# Substitutions in a minibinder against PsiB

The starting design was a 63-residue minibinder that laid a helix and a strand against PsiB, the conjugation system SOS inhibitor of Enterobacterales. All structures and binding outcomes described here were computed, and none was measured experimentally.

Target sequence: MSEVCLNILTKQRVPQGVDPLIRIWSLEHWLKDLERVCGIQLLEESASRQCFILHFDAGRPSPDQVEVERTRSDSRISVTHRIPPPGIKSLSAEWWTEPEYPGILFVCRRMLMDEAVYSPAMARNMFGLLRENIDKLTGQPSCDKE

Starting design: MTEEEEEEVVKELVKLLRTNITDKKVEKLKEKMKGKGIKLEIEVPKGEDWWEYIVFNRKIKNN

Backbone model:
């Protein structure tokens, strides 16, 4: 059986005065701002590391339960799923900023799956969910002009 | 594609994201990678001033 590694790389301008990594790091914002987030069970937390179970509504009859580990520095959040969503063998991500590109959030999200799970439509859906999360977490209304 | 080659592709795609993405730049990257034996399946959205994204995948042979 063949596997596919799907990479989704994004760049987004965030509103002036918003530190996107601080916003993304806050599990309170995830609960408050993301309607698809049904619950979070915190397992470990320090200034630079979080481990938690996320209950996420992906449209299946019941929410997915995924176990996530995140680490942070001033310019980067690294994410590994200890327990990935159904159908995904491995899910990881990097979220980062660069001083040369103020106001820009970069993301690379990598997913390993069986070839039978992959489709171009699924990839576009995964991007749409990522975009929705970023927009809501950074406080970006759809009507902002750039 | 090896894990090292995939990392190289990701670095090139990040360089592309740092600039204004154009069809010409995407095709140039595809040709460069094809010369290395790597087929890139890339989708870049149009009409989004402040969102750009690249999707690529690779097949991994399992035994």
């Amino acid at each position: 059986m063949s596997e596919v590694c799907l990479n989704i790389l994004t760049k987004q301008r965030v509103p002036q005065g918003v530190d996107p990594l601080i916003r993304i790091w806050s599990l309170e914002h995830w609960l408050k701002d993301l309607e698809r987030v049904c619950g979070i069970q915190l397992l470990e937390e320090s200034a630079s590391r979080q481990c938690f179970i996320l209950h996420f509504d992906a449209g299946r009859p019941s929410p997915d339960q995924v176990e996530v580990e995140r680490t942070r520095s001033d310019s980067r959040i690294s994410v590994t799923h200890r327990i990935p969503p159904p159908g995904i063998k491995s899910l990881s991500a990097e979220w980062w900023t660069e001083p040369e590109y103020p106001g820009i959030l970069f993301v690379c999200r990598r997913m390993l799956m069986d070839e039978a799970v992959y489709s171009p439509a699924m990839a576009r859906n995964m991007f749409g969910l990522l975009r929705e999360n970023i927009d809501k977490l950074t406080g970006q209304p759809s009507c902002d002009k750039e | 594609m090896t894990e090292e080659e995939e990392e190289e592709v990701v670095k090139e795609l990040v360089k592309l994201l740092r600039t204004n993405i154009t069809d010409k730049k995407v095709e140039k990257l595809k040709e460069k990678m094809k010369g290395k034996g790597i087929k890139l399946e890339i989708e870049v959205p149009k009409g989004e001033d402040w969102w750009e994204y690249i999707v690529f995948n690779r097949k991994i042979k399992n035994n």

The binder's strand paired with the target's backbone from Glu3 to Lys11, while its helix lay across target Leu9, Trp96 and Phe106. Each mutant was made from, and compared with, the running best, initially this design.

## Tyrosine in place of Glu6, lysine in place of Trp50

Glu6 contacted target Asn7 and Arg110; Trp50 lay against target Gln12 and Arg13. The substitutions were predicted to be tolerated but were not kept. Lys50 made little contact, but Tyr6 retained both partners and binder Glu7 gained a salt bridge to Arg110, perhaps compensating.

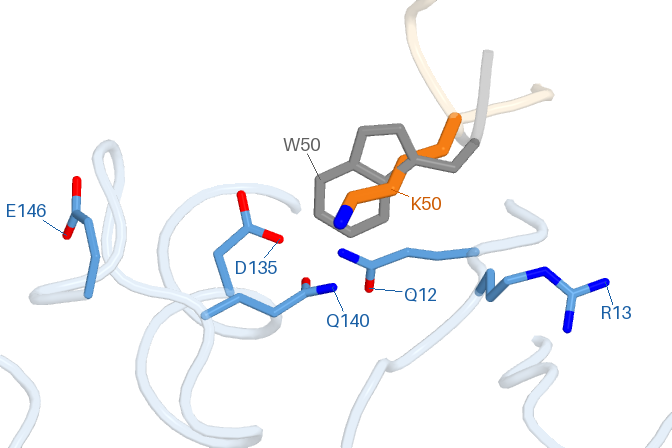
Lysine in place of Trp50 near target Gln12 and Arg13, with the old side chain gray, the new orange and target residues blue. Each close-up shows one of several predicted models, with close polar atoms joined by dashes; the text counts only contacts that most of the models share.

## Alanine in place of Leu13, valine in place of Leu17

Both leucines touched target Leu9, and Leu17 also met target Thr10 and Lys11. This mutant ranked lower and could not be placed reliably. The smaller side chains may have left a hydrophobic patch underfilled.

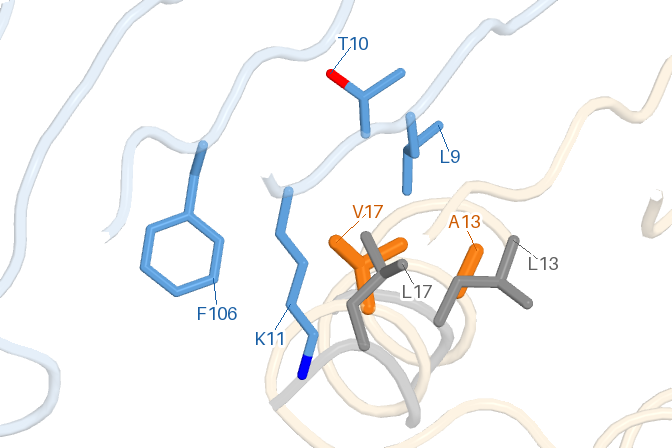
Alanine in place of Leu13 and valine in place of Leu17, near target Leu9 and Phe106.

## Alanine in place of Val14, arginine in place of Glu48

Val14 rested on target Trp96, and Glu48 paired with target Arg131. The modelled interface deteriorated. Ala14 no longer reached Trp96, and Arg48 brought a like charge beside Arg131; either could account for the decline.

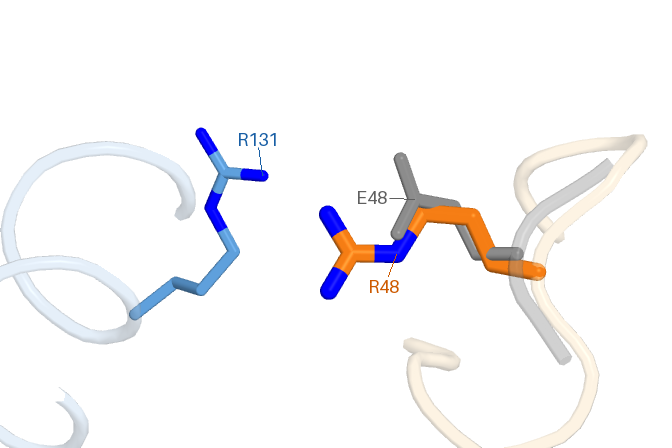
Arginine in place of Glu48, beside target Arg131.

## Tryptophan in place of Arg18, leucine in place of Ile60

Arg18 formed a salt bridge with target Glu98 and touched Tyr101 and Phe106; Ile60 paired with target Glu3. The mutant ranked far worse, with no dependable pose. Losing the salt bridge plausibly contributed.

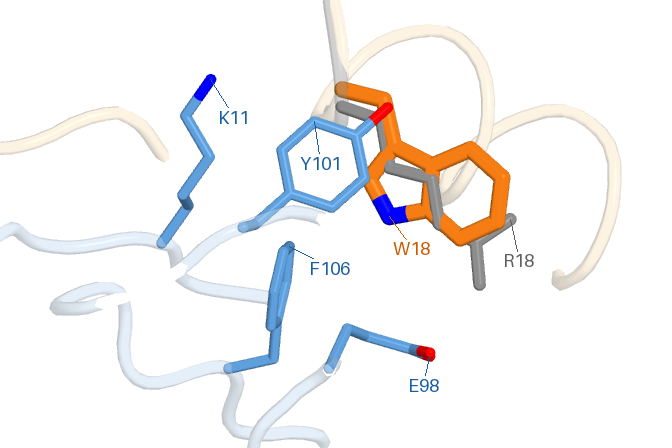
Tryptophan in place of Arg18, near target Glu98, Tyr101 and Phe106.

## Alanine in place of Glu52, proline in place of Asn57

Glu52 held target Lys11 through backbone and charge, while Asn57 contacted target Val4 and Tyr118. The ranking hardly moved, and the running best stood. The binder shifted, pairing Ala52 with target Leu9 and leaving Pro57 little contact. The rearrangement may have offset the losses.

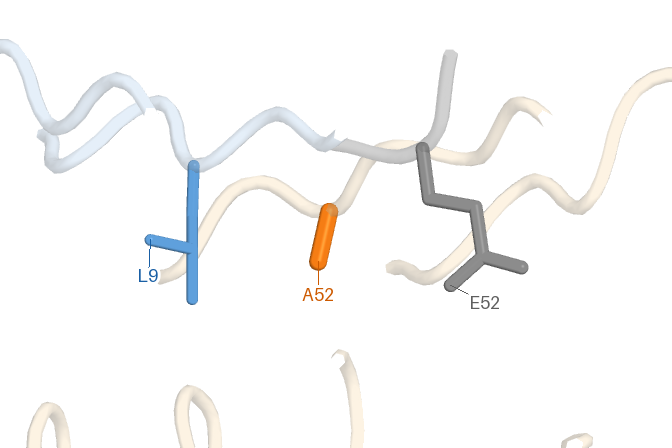
Alanine in place of Glu52 near target Leu9, with the old binder overlaid on the new pose.

## Aspartate in place of Glu48, lysine in place of Ile60

Glu48 and Ile60 engaged target Arg131 and Glu3, respectively. These substitutions were predicted to be tolerated, though neither was retained. Aspartate preserved the salt bridge and lysine the backbone pairing, probably explaining the similar rank.

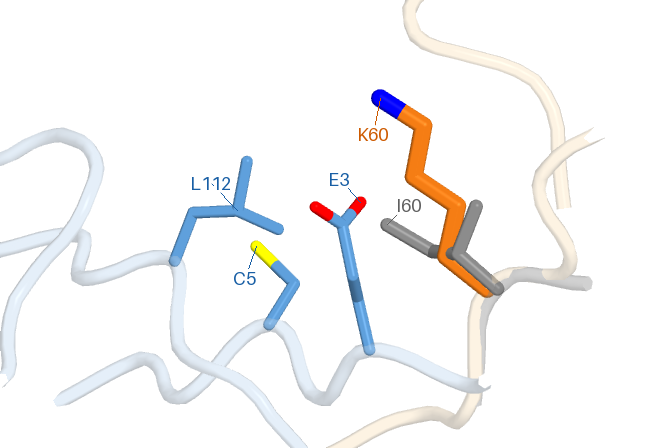
Lysine in place of Ile60, near target Glu3, Cys5 and Leu112.

## Glutamate in place of Leu17, glutamine in place of Trp51

Leu17 covered target Leu9 and Thr10, and Trp51's target partners included Phe127, Arg131 and Asp135. The pair was predicted to diminish binding. No reliable pose emerged, but burying a charge at position 17 would probably be costly.

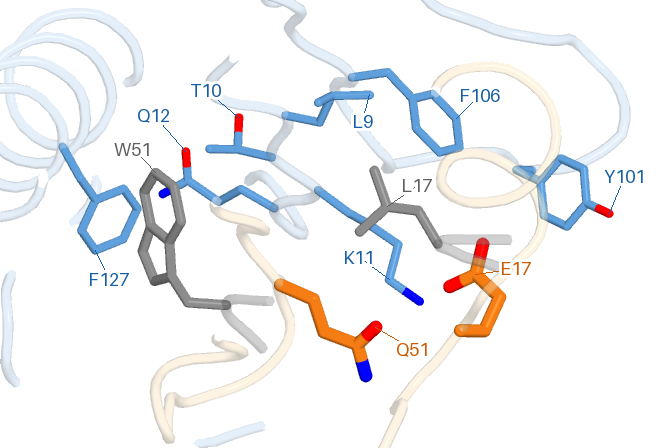
Glutamate in place of Leu17 and glutamine in place of Trp51, overlaid on the earlier pose near target Leu9 and Phe127.

## Tyrosine in place of both Arg18 and Lys59

Arg18 and Lys59 formed salt bridges with target Glu98 and Glu115, respectively. The mutant ranked higher and became the running best. Tyr18 hydrogen-bonded to target Trp96 and Glu98 while still touching Tyr101 and Phe106, and Tyr59 lay against target Val4 and Glu115. Either ring's contacts may have outweighed the lost charge pairs.

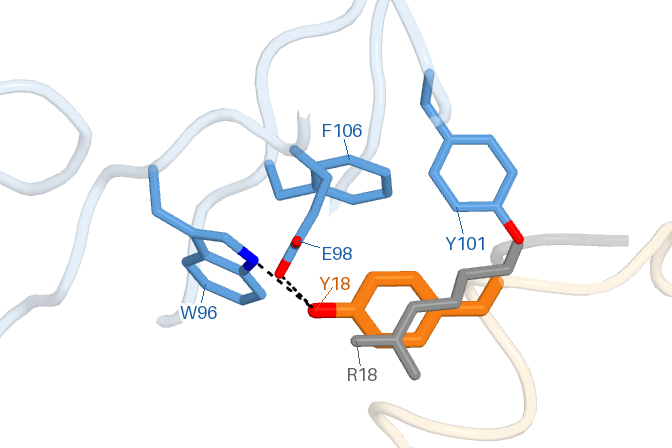
Tyrosine in place of Arg18, among target Trp96, Glu98, Tyr101 and Phe106.

## Lysine in place of Glu7, methionine in place of Tyr18

Glu7 grazed target Arg110, whereas Tyr18 hydrogen-bonded to target Trp96 and Glu98. The substitutions were predicted to be damaging. Lys7 found no stable partner, and Met18 kept the packing without those hydrogen bonds, suggesting that this site favors a polar group.

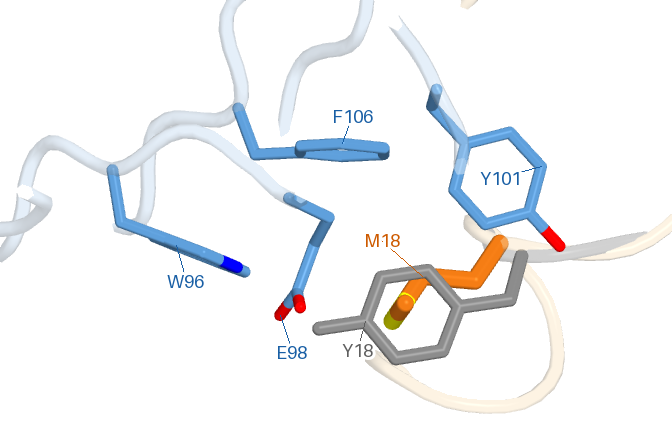
Methionine in place of Tyr18, near target Trp96 and Glu98.

## Lysine in place of Val14, alanine in place of Trp51

Val14 touched target Trp96; Trp51 spanned target Thr10 to Gln12, Phe127 and Arg131. The modelled interface improved, and both substitutions were carried forward. Lys14 kept the Trp96 contact and gained a salt bridge with target Glu94, a plausible benefit despite target Arg76 nearby. Ala51 still touched Gln12, Phe127 and Arg131, so the large ring appeared dispensable.

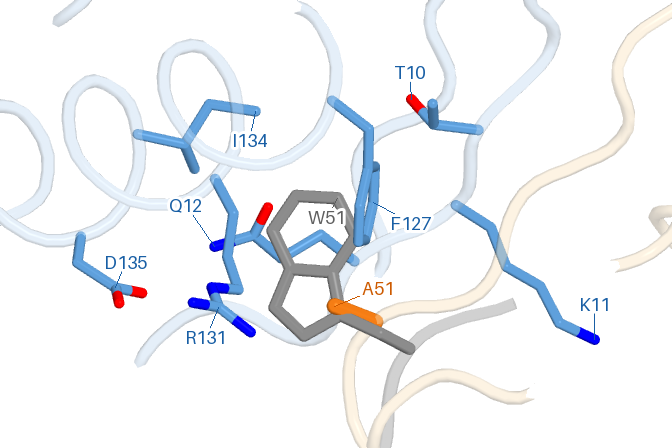
Alanine in place of Trp51, near target Gln12, Phe127 and Arg131.

## Aspartate in place of Glu6, isoleucine in place of Lys14

Glu6 hydrogen-bonded to target Asn7, and Lys14 engaged target Glu94 and Trp96. This mutant ranked far lower. In a shifted pose, Ile14 kept only Trp96 and the shorter Asp6 missed Asn7. Both lost polar contacts may have helped position the helix.

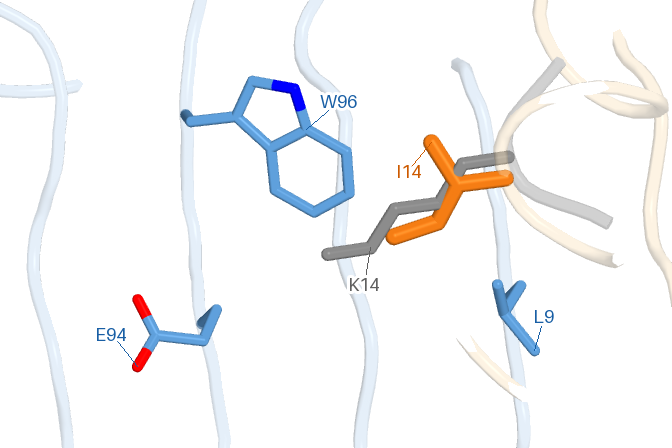
Isoleucine in place of Lys14, near target Leu9, Glu94 and Trp96.

## Histidine in place of Glu52, alanine in place of Arg58

Glu52 and Arg58 made backbone hydrogen bonds with target Lys11 and Cys5, Glu52 adding a salt bridge. The modelled interface deteriorated sharply. Both new residues merely brushed the target. Since alanine at 52 had been tolerated, disrupted strand pairing seemed a likelier cause than losing that salt bridge.

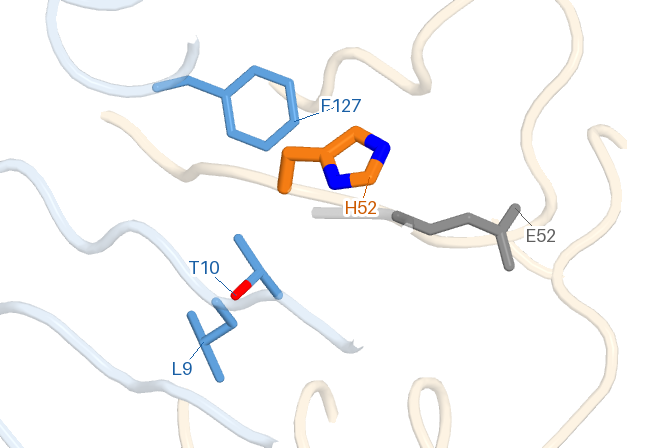
Histidine in place of Glu52 near target Leu9, Thr10 and Phe127, with the old binder overlaid on the new pose.

## Histidine in place of Glu6, arginine in place of Leu17

Glu6 bonded to target Asn7, while Leu17 nestled among target Leu9, Thr10, Lys11 and Phe106. Predicted binding diminished greatly. His6 met target Cys108 and Arg110, but Arg17 only skimmed Lys11, and binder Lys14 lost its salt bridge. Arginine probably suited the leucine's nonpolar site poorly.

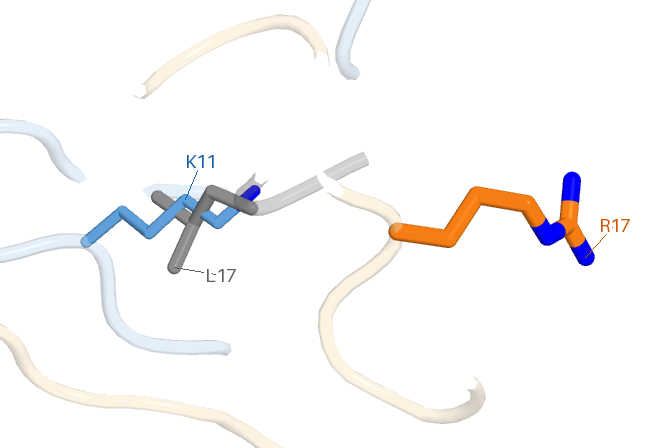
Arginine in place of Leu17 near target Lys11, with the old binder overlaid on the new pose.

## Aspartate in place of Leu17, tryptophan in place of Asn63

Leu17 occupied that same site, and the terminal Asn63 had no lasting contact. The mutant ranked far worse, and its placement was uncertain. A charge at position 17 was again the likelier cause.

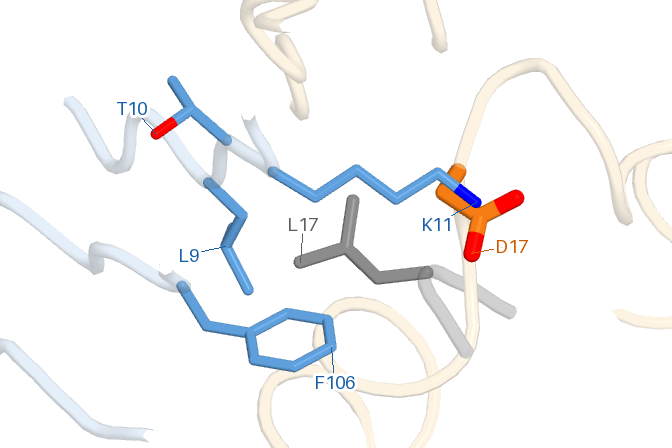
Aspartate in place of Leu17, overlaid on the earlier pose near target Leu9 and Phe106.

## Methionine in place of Lys14, tryptophan in place of Asn63

Lys14 contacted target Glu94 and Trp96, while Asn63 was free. The combination was predicted to be severely damaging. The pose shifted, with Met14 against target Leu9 and Trp96 and binder Trp63 unengaged. Hydrophobic packing apparently could not replace the salt bridge.

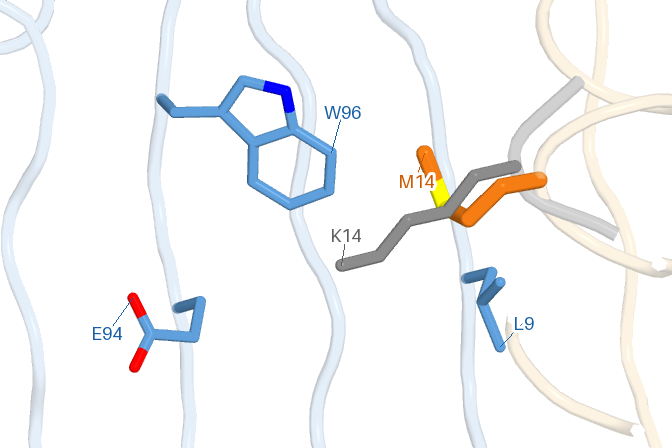
Methionine in place of Lys14, near target Leu9, Glu94 and Trp96.

## Methionine in place of Ala51, tyrosine in place of Asn62

Ala51 touched target Gln12, Phe127 and Arg131; Asn62 hydrogen-bonded to target Met1 and Glu3. The result ranked far lower. Met51 additionally reached target Thr10, Tyr62 lost Met1, and binder Phe56 lost a backbone hydrogen bond to target Asn7. The strand may have loosened, though the contacts did not show which substitution was responsible.

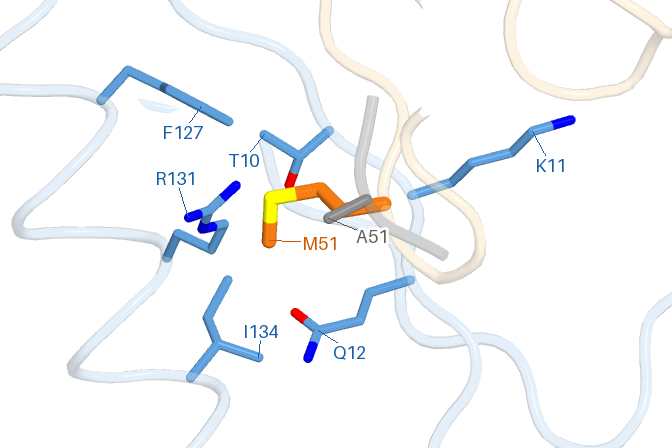
Methionine in place of Ala51, near target Thr10, Phe127 and Arg131.

## Phenylalanine in place of Glu7, arginine in place of Tyr18

Glu7 paired with target Arg110, and Tyr18 hydrogen-bonded to target Trp96 and Glu98. The substitutions were predicted to be advantageous and were kept. Phe7 lay against Arg110, which gained salt bridges from binder Glu3 and Glu6, while Arg18 restored the original salt bridge to Glu98. Fuller engagement of Arg110 may have helped, but neither substitution was tested alone.

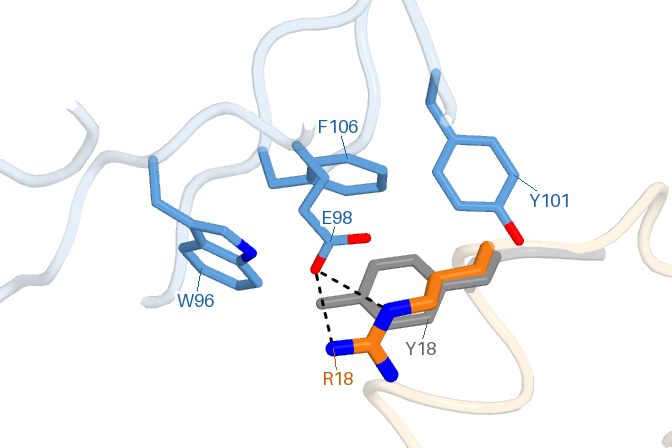
Arginine in place of Tyr18, near target Glu98, Tyr101 and Phe106.

## The resulting design and the target's preferences

This last mutant was the best overall, ranking far better than the start, with a confidently predicted interface. It differed from the start by carrying Phe7, Lys14, Ala51 and Tyr59.

Final design: MTEEEEFEVVKELKKLLRTNITDKKVEKLKEKMKGKGIKLEIEVPKGEDWAEYIVFNRYIKNN

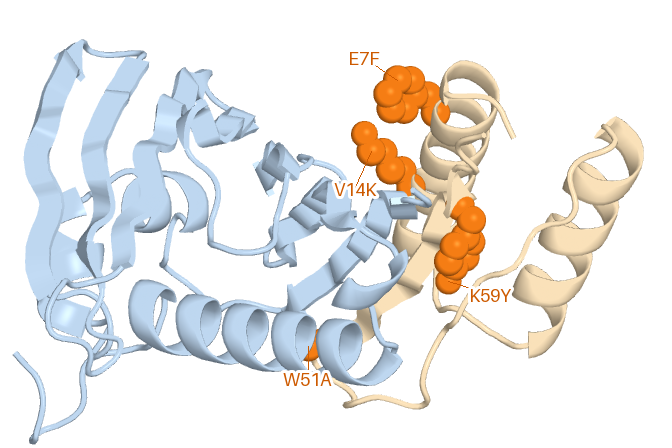
The final complex, with the target pale blue, the binder pale orange and side chains that differ from the start as orange spheres.

The predictions favor a binder whose strand pairs with the target's edge through positions 52 to 60, beside a helix with leucine at 17 covering target Leu9 and Phe106. They also favor lysine at 14, reaching target Glu94 and Trp96, and arginine or tyrosine at 18, combining packing with a polar bond to target Glu98. Glutamates at 3 and 6 with phenylalanine at 7 appear to suit target Arg110, as does an acid at 48 for target Arg131. Alanine suffices at 51, and tyrosine fits at 59.

Because substitutions came in pairs, these preferences remain inferences. The predictions argue against small or charged residues at 17, purely nonpolar ones at 14, a positive charge facing target Arg131, and changes that undo the strand pairing.